# Side-chain replacements in a minibinder against a response regulatory domain

The target is a response regulatory domain-containing protein from Alphaproteobacteria.

Target sequence: MPLSGKRILVVEDEPIIAFALEDMLLEDGADVVAVGSLEEGLDQAEAGVFDFAILDINLHGEKSYPIAFRLGSKGVRFVFASGYGDAEHPEELAHVTTLTKPYVLADIRNIAVGG

Starting minibinder sequence: MPIEELRERIAILRARVRELAYIYMLMKRNGIPPSEELIRELWETLGEFMRLKRELAEAEAAAAQ

Folding the sequences together gives this model.
């Protein structure tokens, strides 16, 4: 399985999208933690150990950037998912790959494997 | 239901869930509220998918005994 041994954080506030991502990643052999809010994402970024993360930029109207900074400080690779594709990131995050919704779920798999 | 049939049904439902997730993302991007029909199909598809996955896990655990 292409993601066997990987621990992946999914931060996505839309339940159907979170479920589809988690199911795909589990099928590829990953351990997945899926949470739906900024607070939960921060708790996981602080306490958890992850190899990769997928972060929705907007979580119930709040930006996920605090989660991104914490993961970055721990050396965890991650990507953003954007519902509008036009959000400008803080300069420190300008290099982070951003997938504009709708994205094909297989694109997430390919990025997760490549790390 | 036989394990092979469960797996076939689950594969079909998994593909449909992924398709519905894509449509849901597309509607949200375009500012279109999901229809009652789409929402009902989402919940029905997810519910059946989760039920069959649980049934498969139980059948596989029993076969391993």
């Amino acid at each position: 399985m292409p993601l066997s041994g990987k621990r992946i954080l999914v931060v996505e506030d839309e339940p159907i999208i979170a479920f589809a991502l988690e199911d795909m990643l589990l099928e590829d052999g990953a351990d997945v933690v899926a949470v739906g809010s900024l607070e939960e994402g921060l708790d996981q970024a602080e306490a958890g150990v992850f190899d990769f993360a997928i972060l929705d930029i907007n979580l119930h109207g709040e930006k996920s950037y605090p989660i991104a900074f914490r993961l970055g400080s721990k050396g965890v690779r991650f990507v953003f998912a954007s519902g509008y594709g036009d959000a400008e990131h803080p300069e420190e995050l300008a290099h982070v790959t951003t997938l504009t919704k709708p994205y094909v779920l297989a694109d997430i798999r390919n990025i997760a494997v490549g790390g | 239901m036989p394990i092979e049939e469960l797996r076939e049904r689950i594969a079909i439902l998994r593909a449909r869930v992924r398709e519905l997730a894509y449509i849901y993302m597309l509607m949200k991007r375009n500012g279109i509220p999901p229809s009652e029909e789409l929402i009902r199909e989402l919940w029905e598809t997810l519910g059946e998918f989760m039920r069959l996955k649980r049934e498969l896990a139980e059948a596989e655990a029993a076969a391993a005994q």

All structures and binding changes here come from computational predictions of each variant's interface, and none has been measured.

## Mutant 1

Three binder replacements, Y to E at position 22, R to E at position 29 and L to Y at position 46, make predicted affinity fall sharply. In the starting design, Y22 and R29 lie against the target's P102 loop, while L46 touches target I16 and F19. The mutant cannot be placed reliably, and no one replacement can be blamed. The start remains the current lead.

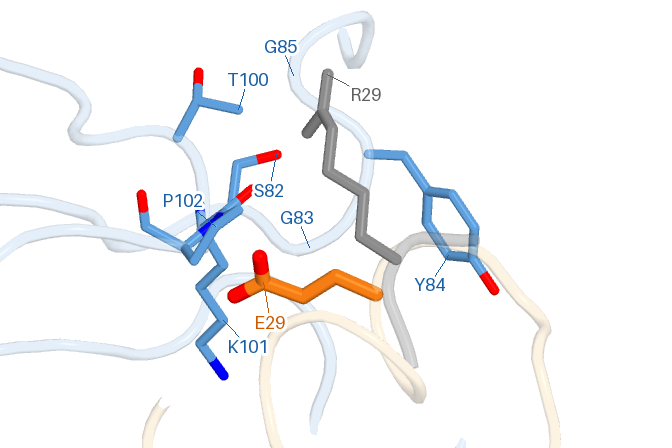
R to E at position 29, overlaid on the earlier pose near target Y84, K101 and P102, with the old side chain gray, the new one orange and target residues blue. These views use one predicted model apiece and draw its polar contacts as dashes; the text goes by what most predictions agree on, which may be fewer bonds.

## Mutant 2

With R to L at position 18, the design is predicted to bind much worse. R18, on the binder's first helix, forms a salt bridge with target D23 and rests against M24 and L105. Leucine could suit those hydrophobic neighbours but cannot pair with the carboxylate, which may be why no convincing complex emerges.

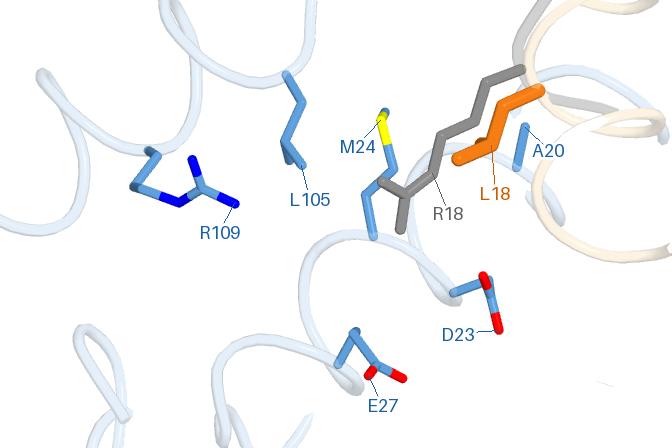
R to L at position 18, with target D23, M24 and L105.

## Mutant 3

Replacing R to T at position 14 is predicted to be very harmful. Binder R14 bridges two acidic residues on a target helix, D23 and E27. The mutant's binding geometry is uncertain, but a short, neutral threonine presumably cannot maintain that link.

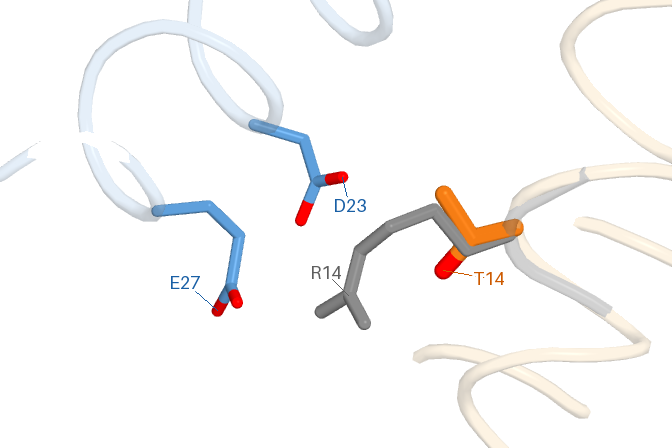
R to T at position 14, overlaid on the earlier pose beside target D23 and E27.

## Mutant 4

The predicted effect of R to S at position 18 is strongly negative. Again there is no dependable model of the complex. Serine is polar, but probably too short to reach target D23 or cover M24 and L105 as arginine does. Alongside the leucine result, this suggests a need for both reach and polarity.

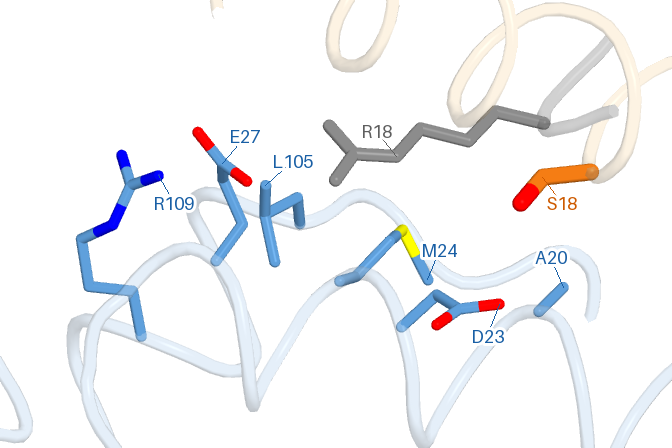
R to S at position 18, with target D23, M24 and L105.

## Mutant 5

Predicted affinity rises substantially with L to F at position 42. Both side chains contact target I16 from the binder's second helix, so the visible differences lie elsewhere. Binder I39 now meets I16, and W43 meets target P15 and I16. Meanwhile binder V17 and F49 leave target F19, and R29 loses its hydrogen bond to the target's K101 backbone. The larger ring may seat this helix better on the hydrophobic patch. This mutant becomes the current lead.

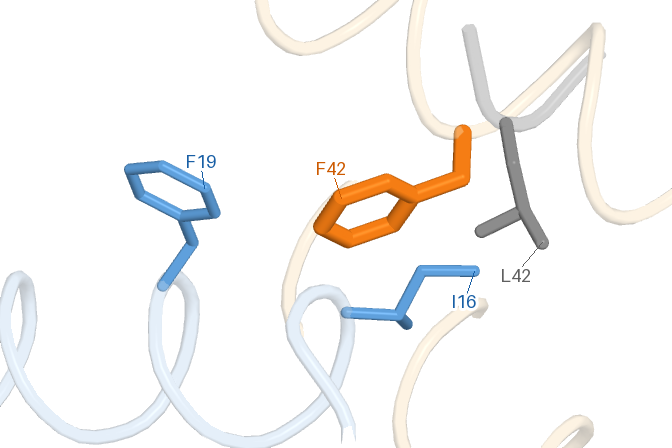
L to F at position 42, with target I16 and F19.

## Mutant 6

Y to F at position 24 brings a large decrease in predicted affinity. Binder Y24 hydrogen-bonds to target E14 and lies against E14, I16 and I17. Phenylalanine loses the hydrogen bond and the I17 contact, and the newly acquired I39 and W43 contacts also disappear. A new salt bridge from binder K28 to target D13 does not compensate. The hydroxyl seems to help position the wider interface.

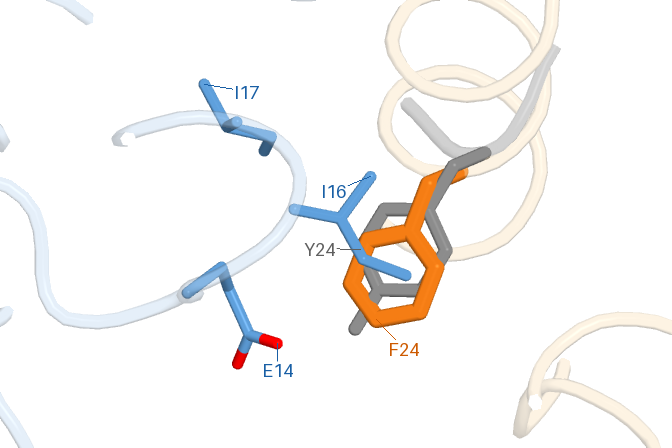
Y to F at position 24, with target E14, I16 and I17.

## Mutant 7

Together, R to Y at position 18, Y to Q at position 22 and F to L at position 49 leave predicted affinity about unchanged. Binder Y18 trades salt bridges with target D23 and E27 for hydrogen bonds to D23 and the M24 backbone. Q22 only grazes target P102 and Y103, and L49 nearly loses D23. Gains and losses may cancel, and the combination is not kept.

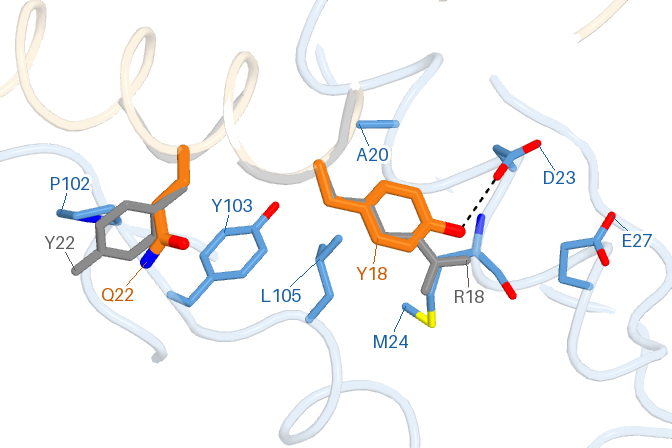
R to Y at position 18 and Y to Q at position 22, with target D23, M24, P102 and Y103.

## Mutant 8

W to Y at position 43 is predicted to be harmless, with no real gain. The smaller ring gives up target P15 but retains I16 and F19, and binder F42 picks up F19. Either aromatic appears adequate here, and the current lead keeps tryptophan.

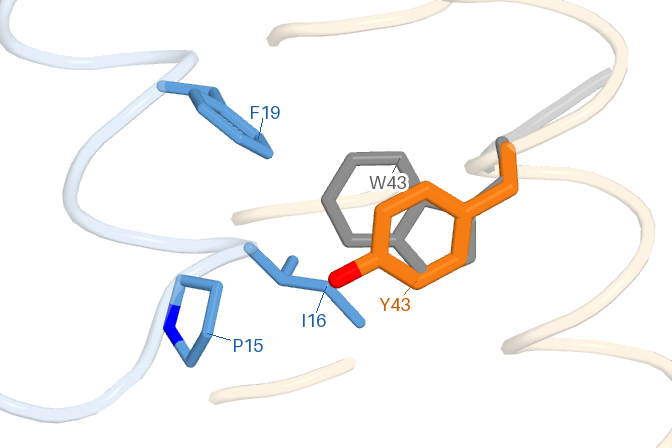
W to Y at position 43, with target P15, I16 and F19.

## Mutant 9

Predicted affinity holds steady after K to G at position 28. The lysine's salt bridge to target E14 goes, and glycine makes no lasting contact. That ion pair apparently matters much less than binder Y24's hydrogen bond to the same glutamate. K28 stays in the current lead.

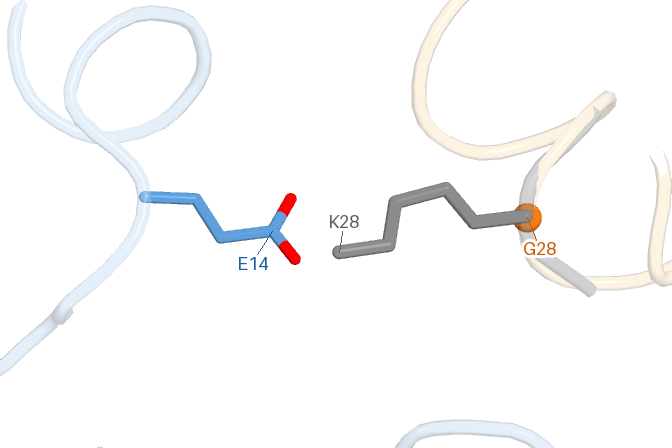
K to G at position 28, with target E14.

## Mutant 10

A mutant carrying Y to M at position 22, Y to K at position 24 and R to Y at position 29 is predicted to bind far worse. It has no reliable placement on the target. Losing Y24's bond to target E14 is a plausible cause, but the other replacements both alter side chains touching target P102, so the effects cannot be separated.

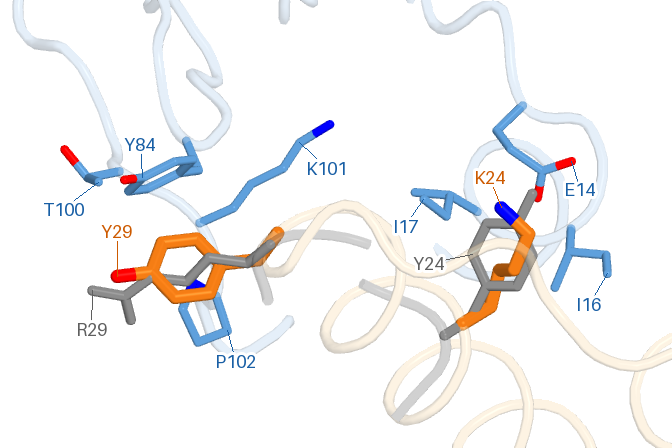
Y to K at position 24 and R to Y at position 29, with target E14, I16, I17 and P102.

## Mutant 11

On its own, R to L at position 29 has a strongly negative predicted effect. Arginine touches target P102, whereas leucine reaches G83, Y84 and K101 as well. The contacts do not explain the loss: touching more of the target need not improve a prediction.

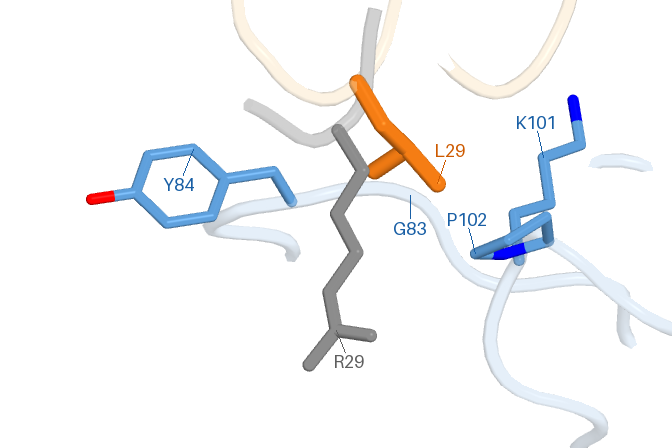
R to L at position 29, with target G83, Y84, K101 and P102.

## Mutant 12

Predicted affinity falls steeply with A to Q at position 21, K to G at position 28 and W to F at position 43. Binder A21 only brushes target I16 and A20, while glutamine presses against both and I17. G28 loses the salt bridge to target E14, and F43 loses P15. Since glycine at 28 and a smaller ring at 43 are each tolerated, I suspect the polar glutamine in a tight hydrophobic space, though it is not tested alone.

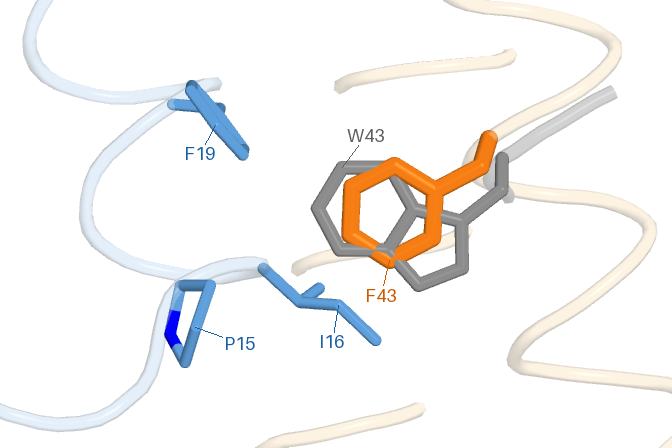
W to F at position 43, with target P15, I16 and F19.

## Mutant 13

Combining R to Y at position 18, F to Y at position 42 and L to M at position 46 increases predicted affinity. Y18 again replaces salt bridges with hydrogen bonds to target D23 and the M24 backbone, covers A20 and L105, and removes a positive charge near target R109. Y42 stays on target I16 and adds a hydrogen bond to its backbone, while M46 retains target F19. Their individual shares are unknown, and all three enter the current lead.

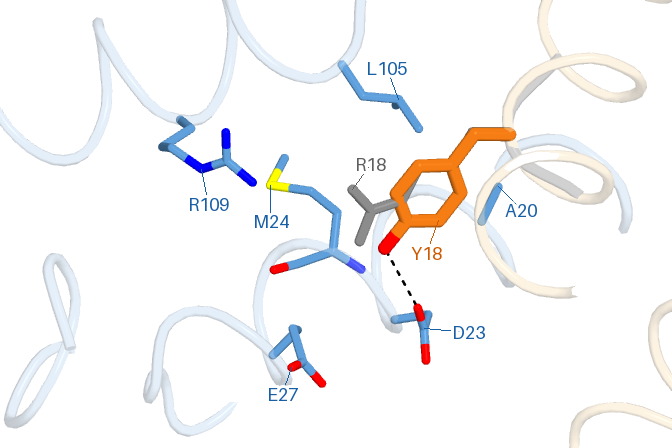
R to Y at position 18, with target A20, D23, M24, L105 and R109.

## Mutant 14

Y to F at position 18, F to L at position 49 and K to F at position 53 are jointly predicted to be very harmful. All three outgoing side chains engage target D23: Y18 by a hydrogen bond, F49 by packing and K53 by a salt bridge. No trustworthy complex results, perhaps because that carboxylate loses two polar partners at once.

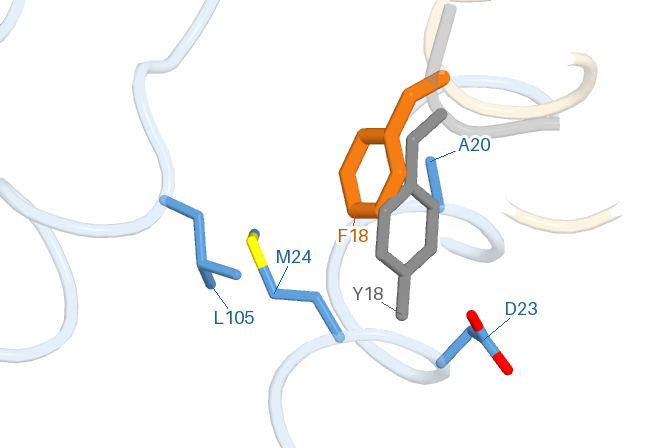
Y to F at position 18, with target A20, D23, M24 and L105.

## Mutant 15

With only Y to Q at position 22, the design is predicted to bind worse. Tyrosine lies against target P102 and Y103, whereas glutamine merely skims the stretch from P102 to L105. Aromatic rings pack well against proline, and losing that surface probably accounts for the decrease.

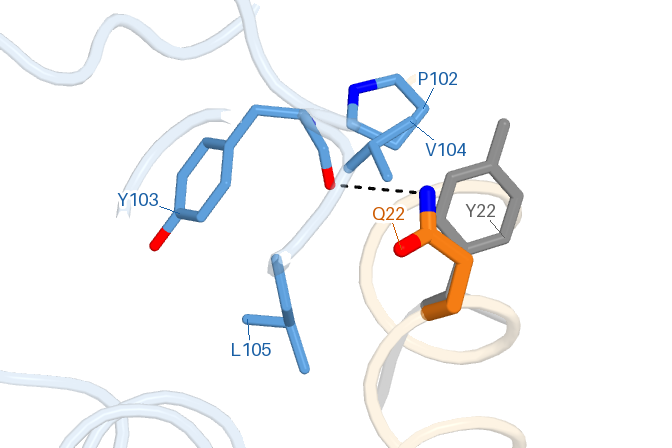
Y to Q at position 22, with target P102, Y103, V104 and L105.

## Mutant 16

Predicted affinity decreases greatly after R to H at position 14, M to V at position 46 and K to N at position 53. In the current lead, R14 pairs with target D23 and E27, K53 pairs with D23, and M46 touches F19. The mutant's placement is unresolved. Losing two positive charges opposite the acidic patch is a likely cause, although valine may contribute.

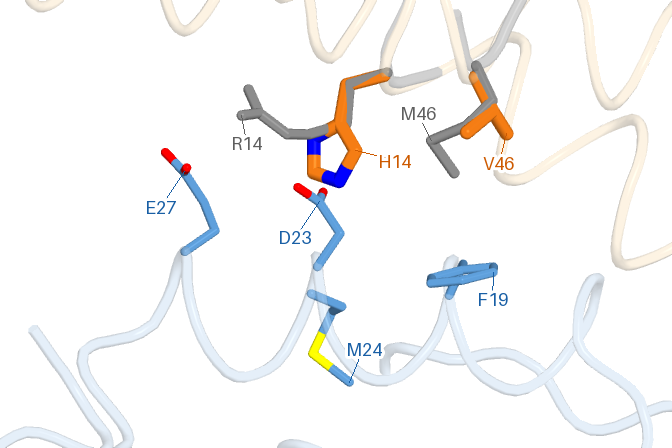
R to H at position 14 and M to V at position 46, overlaid on the earlier pose near target F19, D23 and E27.

## Mutant 17

For R to Y at position 14, K to A at position 28 and K to G at position 53, the predicted effect is heavily negative. The binder gives up salt bridges to target E14, D23 and E27, and no clear binding mode remains. K28 appears dispensable in mutant 9, which points toward R14 and possibly K53.

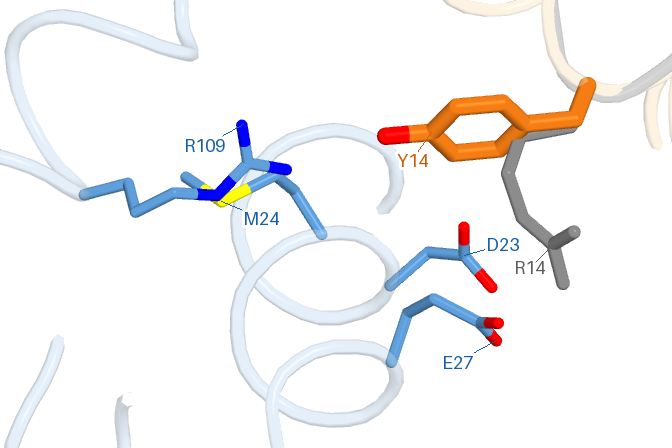
R to Y at position 14, overlaid on the earlier pose near target D23 and E27.

## Mutant 18

M to A at position 46 is predicted to be helpful. Alanine still touches target F19, and binder V17, Y42 and F49 now reach that ring too. The smaller side chain probably lets F19 settle between the two binder helices. This mutant becomes the current lead.

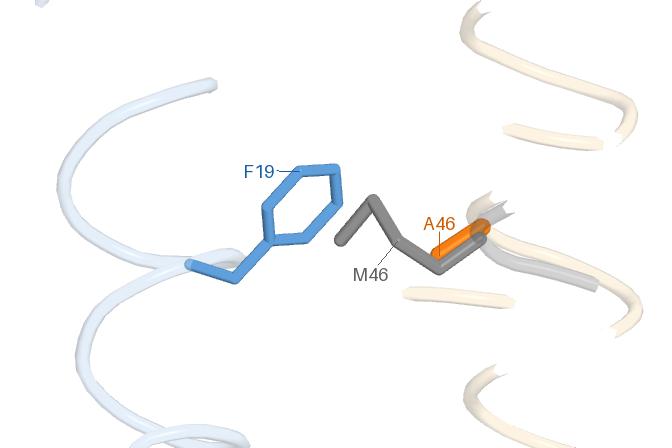
M to A at position 46, with target F19.

## What the predictions favor

The best design overall is mutant 18, predicted to bind far better than the start. It carries R to Y at position 18, L to Y at position 42 and L to A at position 46.

Final sequence: MPIEELRERIAILRARVYELAYIYMLMKRNGIPPSEELIREYWETAGEFMRLKRELAEAEAAAAQ

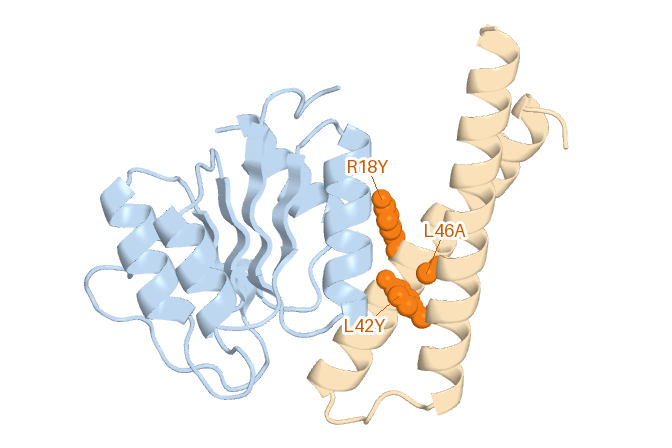
The final complex, with the target pale blue, the binder pale orange and side chains that differ from the start as orange spheres.

Over the target's hydrophobic P15, I16 and F19, the predictions favor aromatics at binder positions 42 and 43 and a small alanine at 46, with V17, F49 and M50 surrounding F19. Opposite acidic target D23 and E27, they favor arginine at binder position 14 and a long hydrogen-bond donor, tyrosine or arginine, at 18. Binder K53 may help too, though it is never changed alone. Target E14 is best served by tyrosine at 24, and the target's P102 loop by tyrosine at 22 and arginine at 29.

On the binder, the predictions argue against removing the charge at 14, leucine or serine at 18, glutamine at 22, losing the hydroxyl at 24, leucine at 29 and, less certainly, a larger polar residue at 21.